# Design review: a nanobody against the bacterial isomerase YddE

Target, YddE: MGNDIARKYRLYQIDSFTKEKLSGNPAGVITNAEGLSSGEMQRIARELNNSETACIFKSDNSESDVHIRFFTPTHEVPICGHATIAAHYARAVENSLNTGKVYHRTGAGILPVDVINEDNDYKIIMTQGSISFGAVIDGLALENIFTAFNIAGNAVIVFKSELLLE

Starting nanobody (VHH): QVQLQESGGGLVQAGGSLRLSCAASGRTSGIVYMGWYRQAPGKERELVATIFNSGVTYYADSVRGRFTIARDNAKNTVYLQMNSLNPEDTAVYYCNAFWEDEETPSERDYWGQGTQVTVSS

The two are predicted to dock like this:
């Protein structure tokens, strides 16, 4: 006799930079990571053993729409390009998003992401970090803000599942 | 291709301060960000702070307001100023550099050997 698991998390396995399943750059995505501890997210990333796992949280500030944390199997990283593509793709599919811009908070600051809905599919474009001009940096090095990456790509869901914890 | 050398660890009383340094050498032009991680015995390696080439910083919630990361580009050196230390900050602190080649999808983390920080009560 087993007891019901109290904690369930939706989990997607997504290949970035491809429309072809089982190719591209695989990432795990937890579209609602509320309630997970940092240790739990790290262990989940180790269990999945992708390059990275993206964990999406509700934003806690007025300048962003979501907060995303990224984990390799061994450590957390402040940003990850292909996992960003995967995270926003999964979120768009799950919520049937229209074409629009989403602001996400990462370790690299608050960055815009373009979600493009075409032909019942999504393309994700991560825009340069210049959006933090004068708003994020408290009086230091404002003129020297440079974007880390401008990343665009297709993605495809390989599988959907539920993580059962506890 | 990148070598990291840490210094500044040691023993300090609770409420005290330490400043860690990490000097990068080798192919440093490919570094996207540098940062500090820490690992206490029996725990996962945890992100403490990062700083990008742009100067944008990120801090774990557990250290926000107490730790400051800064970079001296002329020396390819990153510092972690740690204030208001408590015994839970005791760990081996590792410098990290994330390196990326714009031509390849390959991404690479480089790690220092670690420096011990011990905070006594």
């Amino acid at each position: 006799m087993g007891n019901d698991i109290a904690r369930k998390y939706r989990l997607y396995q997504i290949d970035s930079f491809t429309k072809e399943k089982l190719s591209g750059n695989p990432a795990g995505v937890i579209t609602n990571a509320e309630g997970l501890s940092s240790g739990e997210m790290q262990r989940i990333a180790r269990e999945l053993n992708n390059s990275e796992t993206a964990c999406i949280f509700k934003s806690d500030n007025s300048e962003s729409d979501v907060h995303i944390r990224f984990f390799t199997p061994t450590h957390e990283v402040p940003i990850c390009g292909h996992a960003t593509i995967a995270a926003h793709y999964a979120r768009a599919v799950e919520n049937s998003l229209n074409t629009g811009k989403v602001y996400h908070r990462t370790g690299a600051g608050i960055l815009p992401v373009d979600v493009i809905n075409e032909d019942n599919d999504y393309k994700i474009i991560m825009t340069q970090g210049s959006i933090s001009f004068g708003a994020v940096i408290d009086g230091l090095a404002l003129e020297n803000i440079f974007t880390a990456f401008n990343i665009a790509g297709n993605a495809v869901i390989v599988f959907k599942s539920e993580l059962l914890l506890e | 291709q990148v070598q990291l050398q840490e210094s500044g660890g040691g023993l300090v009383q609770a409420g005290g301060s330490l400043r860690l340094s990490c000097a990068a050498s080798g192919r440093t032009s490919g570094i996207v960000y540098m940062g500090w991680y820490r690992q206490a015995p029996g725990k996962e390696r945890e992100l403490v702070a990062t700083i990008f080439n742009s100067g944008v910083t990120y801090y774990a919630d557990s250290v926000r307001g107490r730790f400051t990361i800064a970079r001296d580009n002329a020396k390819n050196t990153v510092y972690l100023q740690m204030n208001s230390l408590n015994p839970e900050d005791t760990a081996v602190y590792y410098c990290n550099a994330f390196w990326e080649d714009e031509e390849t999808p390959s991404e690479r983390d480089y790690w220092g050997q670690g420096t011990q920080v011990t905070v006594s009560s």

The site centred on two target loops, one running from His75 through Pro78 and the other from Thr106 through Ala108. In the starting design, the nanobody's framework residues Tyr37, Leu47 and Trp111 covered target His75 and Glu76, with Tyr37 hydrogen-bonded to the Glu76 backbone. Asp109 of CDR3 hydrogen-bonded to target His75, and Tyr33 of CDR1 rested on target Pro78.

CDR2 met the second loop through Phe52, Val56 and Tyr58. Elsewhere, binder Glu44 lay against Gln42 and Arg43 on a target helix, and binder Arg64 sat near the similarly charged target Arg105.

Residues are numbered sequentially along each chain, without an antibody numbering scheme. Every structure and binding effect described here was computed, and none was measured. Each mutant was built on, and compared with, the best design at that point, called the current lead.

## CDR1 and CDR2 at target Pro78 and the Ala108 loop

When introduced into the starting nanobody, Phe52Lys improved predicted binding. The CDR2 phenylalanine had packed against target Pro78 and Ala108, whereas the lysine only grazed Ala108 and Ser130. The binder shifted, bringing its Phe98 onto target Val77 and Pro78 and its Tyr33 onto target Ala108, while its Val56 lost its packing there. The gain may have come from this rearrangement more than from the lysine's own contacts. The mutant became the current lead.

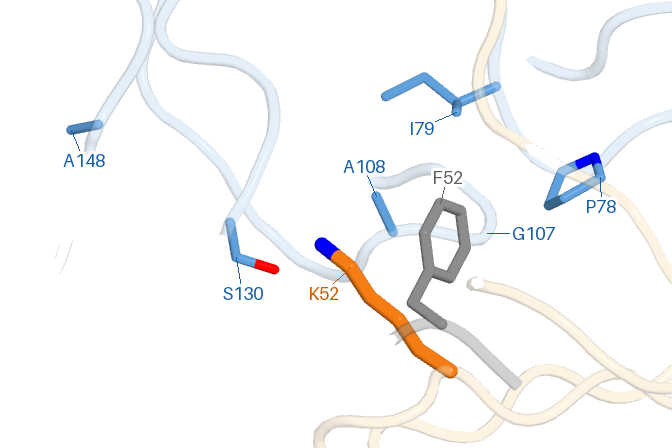
Phe52Lys, with the old side chain in gray, the new one in orange and target residues, including Pro78, Ala108 and Ser130, in blue. Only one of the repeated predictions is pictured each time, with dashes for its possible hydrogen bonds; the description keeps to bonds found in a majority of the models.

The binder with Thr50Leu was a far weaker predicted hit than the current lead. This CDR2 threonine had only brushed target Pro78, yet with leucine the nanobody could not be placed reliably. There may have been too little room for a larger side chain, so a light contact need not mean a gap to fill.

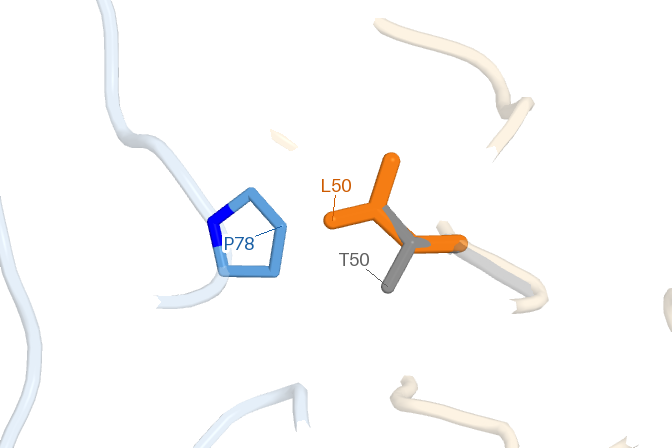
Thr50Leu, laid onto the earlier design's pose, beside target Pro78.

The modelled outcome of Lys52Thr was a greatly destabilized complex. Threonine gave no dependable pose, a loss that the lysine's slight contacts with target Ala108 and Ser130 did not explain. The earlier gain was evidently more than a matter of removing a bulky ring, since this short, branched residue could not reproduce it. Lys52 stayed.

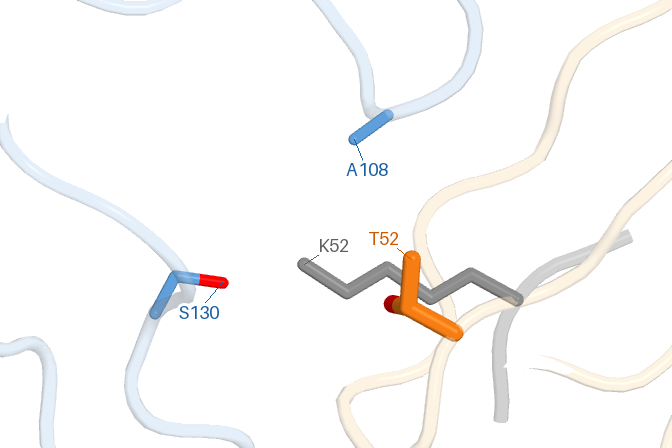
Lys52Thr with target Ala108 and Ser130.

For Tyr33Asn, the predicted binding verdict was strongly unfavorable. The CDR1 ring had lain across target Pro78 and Ala108, and the asparagine mutant had no well-defined docking. A small polar amide probably could not replace the broad face that an aromatic ring offers to proline and alanine.

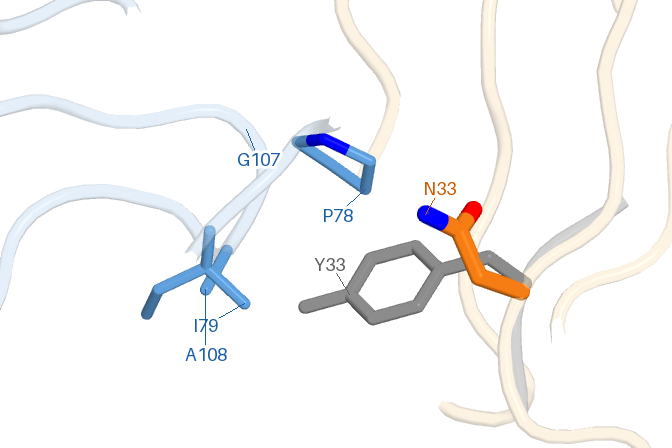
Tyr33Asn, laid onto the earlier design's pose, with target Pro78, Ile79, Gly107 and Ala108.

On Tyr58Leu, the computed call was far worse. This CDR2 tyrosine had hydrogen-bonded to target His67 and packed along Arg105, Thr106 and Gly107. Leucine left the binding geometry uncertain. It has neither a flat ring nor a hydroxyl, which suggested that hydrophobic bulk alone was insufficient here.

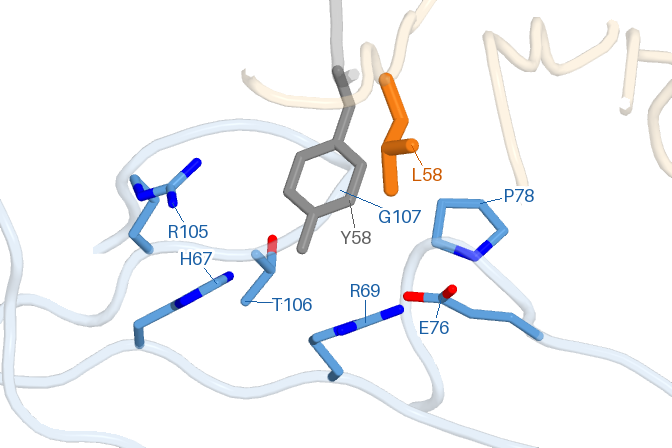
Tyr58Leu among target residues including His67, Arg105, Thr106 and Gly107.

## CDR3 and CDR1 around target Ile151 and Ile79

Introducing Glu102Arg improved predicted binding to the target. The CDR3 glutamate had rested against target Ile151, while the arginine made no lasting contact. Elsewhere, binder Arg108 gained a salt bridge to target Glu52, and binder Tyr33 lost its packing on target Ala108. The benefit therefore looked indirect, perhaps reflecting a CDR3 arrangement that let the charges pair. The mutation joined Phe52Lys in the current lead.

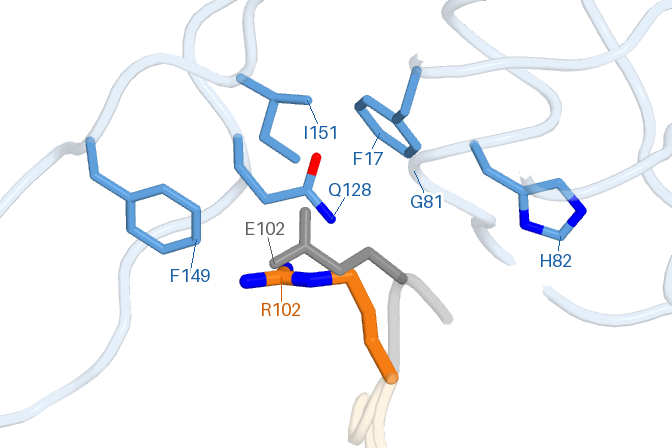
Glu102Arg with target residues including Gln128, Phe149 and Ile151.

The binder with Tyr33Phe was predicted to be a hit comparable to the current lead. Phenylalanine kept the tyrosine's packing on target Pro78 and Ile79 and also reached Gly107 and Ala108, with no net advantage. Together with the asparagine result, this implied that the ring mattered and the hydroxyl was dispensable. The lead kept Tyr33.

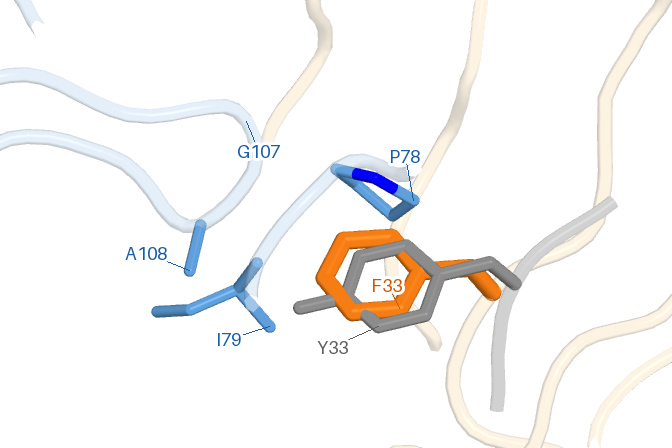
Tyr33Phe with target Pro78, Ile79, Gly107 and Ala108.

Glu100Asp severely destabilized the modelled complex. The CDR3 glutamate had lain against target Ile79, and no convincing pose emerged with aspartate. Because aspartate keeps the charge but is one methylene shorter, the likely cost was in reach or packing surface.

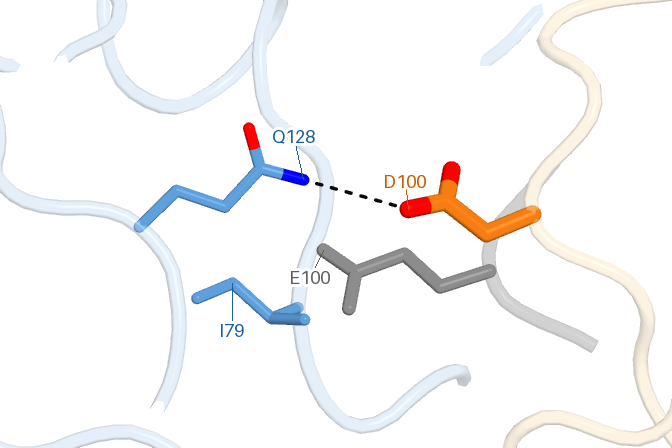
Glu100Asp with target Ile79 and Gln128.

## CDR2, from its tip to target His67

For Val56Ile, the computed binding verdict was neutral. The valine had skimmed target Gly107, Ala108 and Gly109, and the larger isoleucine packed more fully against Ala108. That small addition of nonpolar contact apparently counted for little, and it was not carried forward.

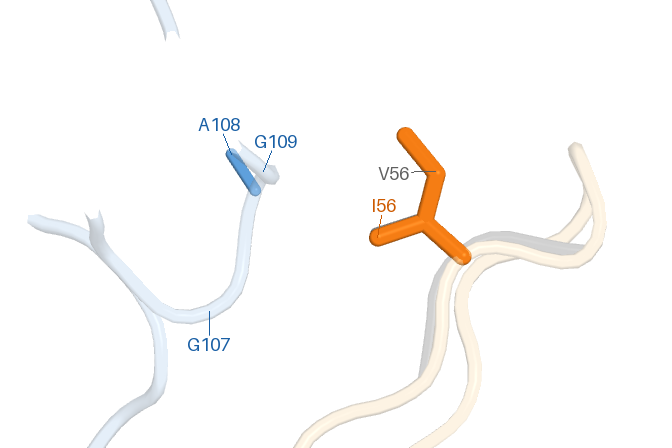
Val56Ile with target Gly107, Ala108 and Gly109.

On Ser54Asp, the predicted call was better. Neither serine nor aspartate held a steady contact with the target, so the contacts did not explain the gain. Longer-range electrostatics or an effect on the CDR2 turn were possibilities only. The current lead now carried Phe52Lys/Ser54Asp/Glu102Arg.

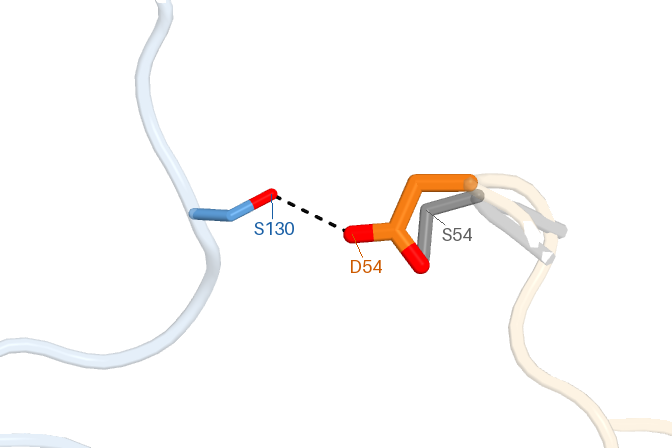
Ser54Asp with target Ser130.

When introduced into this lead, Tyr58Ser greatly impaired predicted binding. The tyrosine had hydrogen-bonded to target His67 and lain against His67, Thr106 and Gly107, whereas the serine mutant found no reliable placement. Serine retains a hydroxyl, but probably on too short a side chain to serve the same purpose. With leucine also unsuccessful, the position appeared to need the ring, the hydroxyl at its far end, or both.

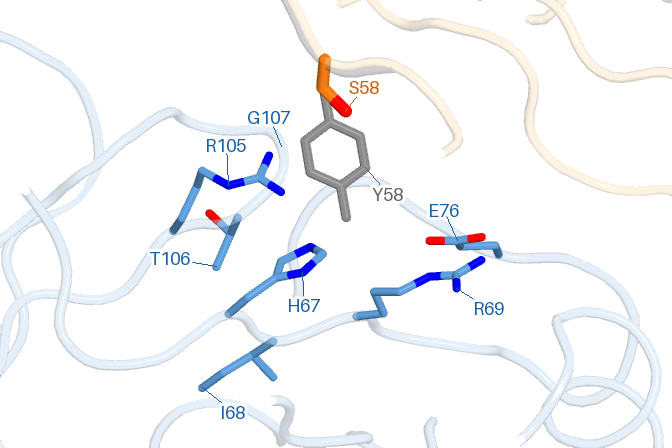
Tyr58Ser, laid onto the earlier design's pose, with target residues including His67, Thr106 and Gly107.

## CDR3 at target His75, Glu52 and Gly81

The binder with Asp109Glu was, by prediction, a hit on a par with the current lead. Both acids hydrogen-bonded to target His75 and packed against it. Unlike binder position 100, this one seemed to accommodate either length of acidic side chain. Asp109 was retained.

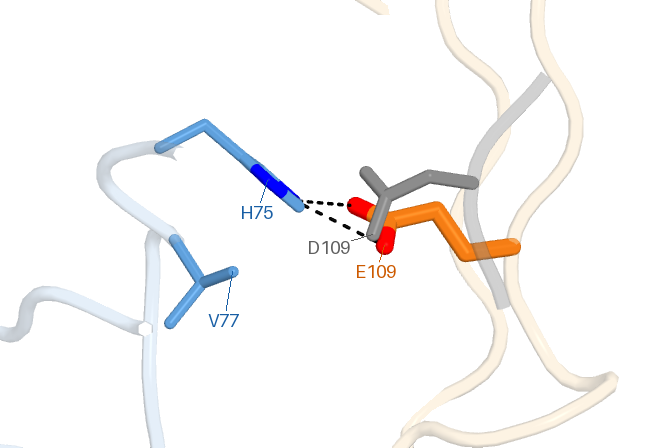
Asp109Glu with target His75 and Val77.

The computed outcome of Arg108His was a less stable complex. Arginine had formed the salt bridge with target Glu52, while histidine, shorter and mostly uncharged at neutral pH, made no persistent contact. The pose also moved, so that binder Glu100 lost its packing on target Ile79 and binder Asp109 its packing on target His75. The salt bridge may thus have helped to seat the rest of CDR3.

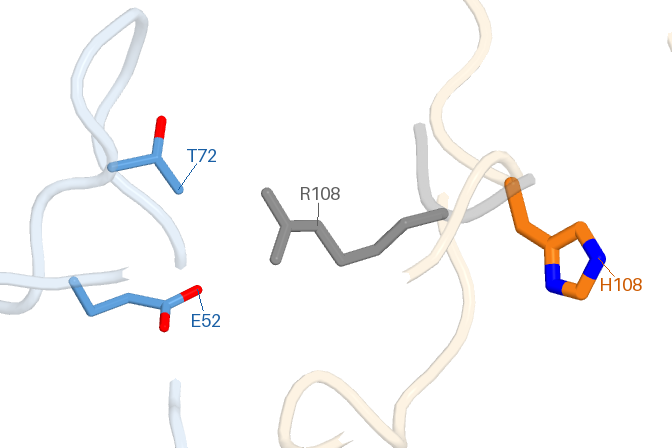
Arg108His with target Glu52 and Thr72.

For Asp109His, the verdict on predicted binding was strongly unfavorable. Aspartate had both packed against and hydrogen-bonded to target His75, and its replacement left the complex poorly defined. A second imidazole was plausibly a poorer partner for that histidine than the carboxylate of either acid.

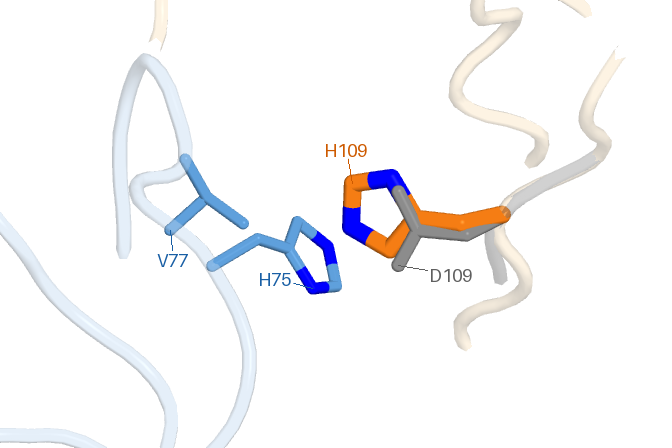
Asp109His, laid onto the earlier design's pose, with target His75 and Val77.

On Glu100Val, the modelled call was far worse. In this lead, the glutamate lay against target Ile79 and also hydrogen-bonded to the backbone of Gly81. Valine yielded no trustworthy pose. Although it is a reasonable neighbour for isoleucine, its side chain is short and cannot hydrogen-bond. Taken with the aspartate result, this pointed to a need for glutamate's length, probably together with its polar tip.

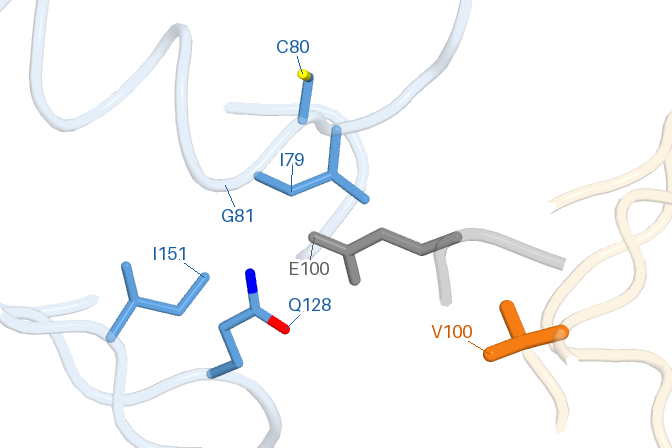
Glu100Val, laid onto the earlier design's pose, with target residues including Ile79, Cys80 and Gly81.

Introducing Asp101Ser had no appreciable effect on predicted binding. Neither residue engaged the target consistently, which probably explained why this charge could be removed right beside the sensitive binder Glu100. The lead kept Asp101.

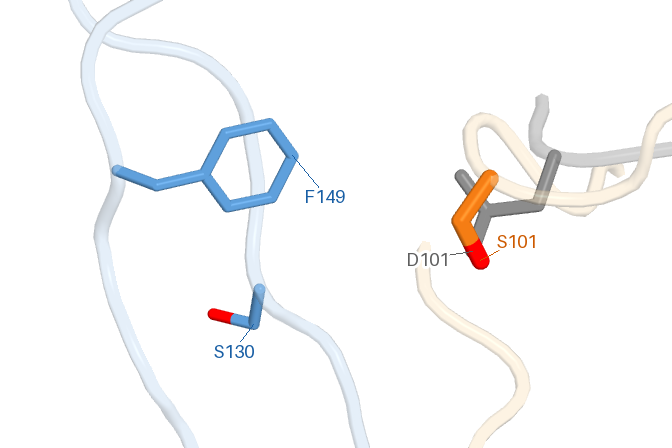
Asp101Ser with target Ser130 and Phe149.

## Contacts at target Ala108 and His75

The binder with Val56Ile, this time in a background containing Ser54Asp, was again a predicted hit comparable to the current lead. As before, isoleucine packed against target Ala108 where valine had only glanced off Gly107, Ala108 and Gly109. The same result in both backgrounds suggested that closer packing here offered little, and Val56 stayed.

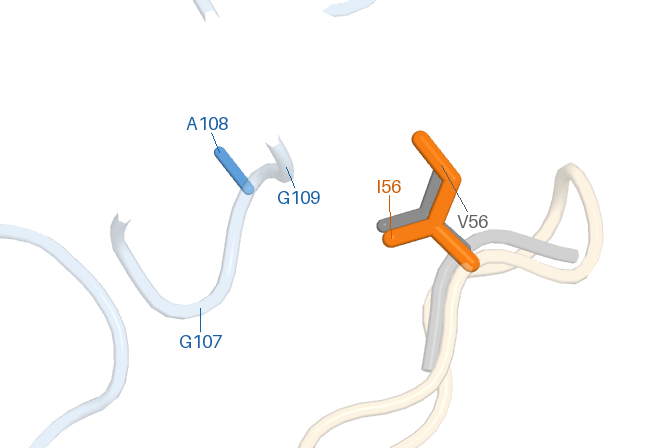
Val56Ile beside target Gly107, Ala108 and Gly109.

Asp109Gly left the modelled complex far less stable. The hydrogen bond and packing with target His75 disappeared along with the side chain, and the nanobody shifted. Glycine may also have loosened the base of CDR3, but the simplest reading of the glutamate, histidine and glycine mutants together was that this position needed a carboxylate.

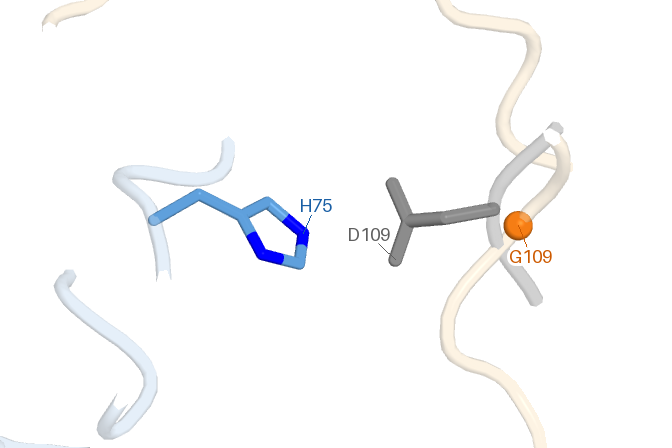
Asp109Gly with target His75.

## The interface as a whole

The best design overall was Phe52Lys/Ser54Asp/Glu102Arg, which was predicted to bind far better than the starting nanobody and had a confidently modelled interface.

Its sequence: QVQLQESGGGLVQAGGSLRLSCAASGRTSGIVYMGWYRQAPGKERELVATIKNDGVTYYADSVRGRFTIARDNAKNTVYLQMNSLNPEDTAVYYCNAFWEDRETPSERDYWGQGTQVTVSS

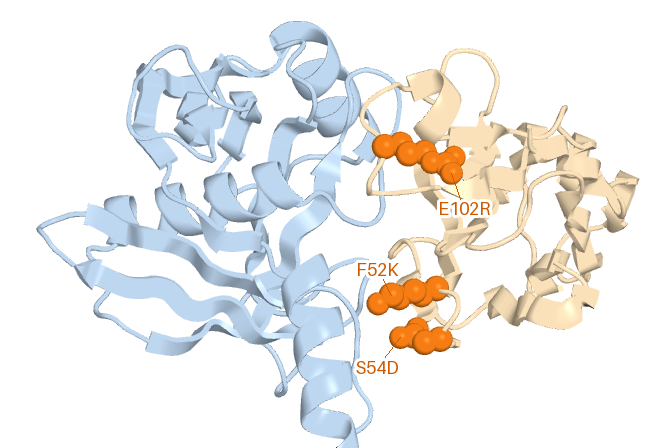
The whole final complex, with the target in pale blue, the binder in pale orange and the side chains that differ from the start as orange spheres.

None of the retained mutations supplied a firm target contact of its own. Phe52Lys and Glu102Arg came with new contacts at other binder positions, while the benefit of Ser54Asp went unexplained. The predictions favored keeping all three.

Above all, the predictions favored a binder that covered the target loop from His75 to Gly81. That meant an aromatic ring at binder position 33, either tyrosine or phenylalanine, against target Pro78 and Ile79. It also meant glutamate at position 100, reaching target Ile79 and the Gly81 backbone, and either acid at position 109 for target His75. Beyond that loop, they favored binder Tyr58 against target His67, Thr106 and Gly107, and binder Arg108 paired with target Glu52.

Binder Tyr37, Leu47, Phe98 and Trp111 completed the packing on target His75 through Pro78, and binder Glu44 formed a salt bridge with target Arg46. These positions were never varied, so their side-chain preferences remained untested, as did the cost of binder Arg64 lying near target Arg105.

Isoleucine at binder position 56 and serine at 101 were tolerated without predicted gain. The predictions argued against removing the rings at 33 and 58, shortening Glu100, giving up the charges at 108 and 109, and placing leucine at 50 or threonine at 52.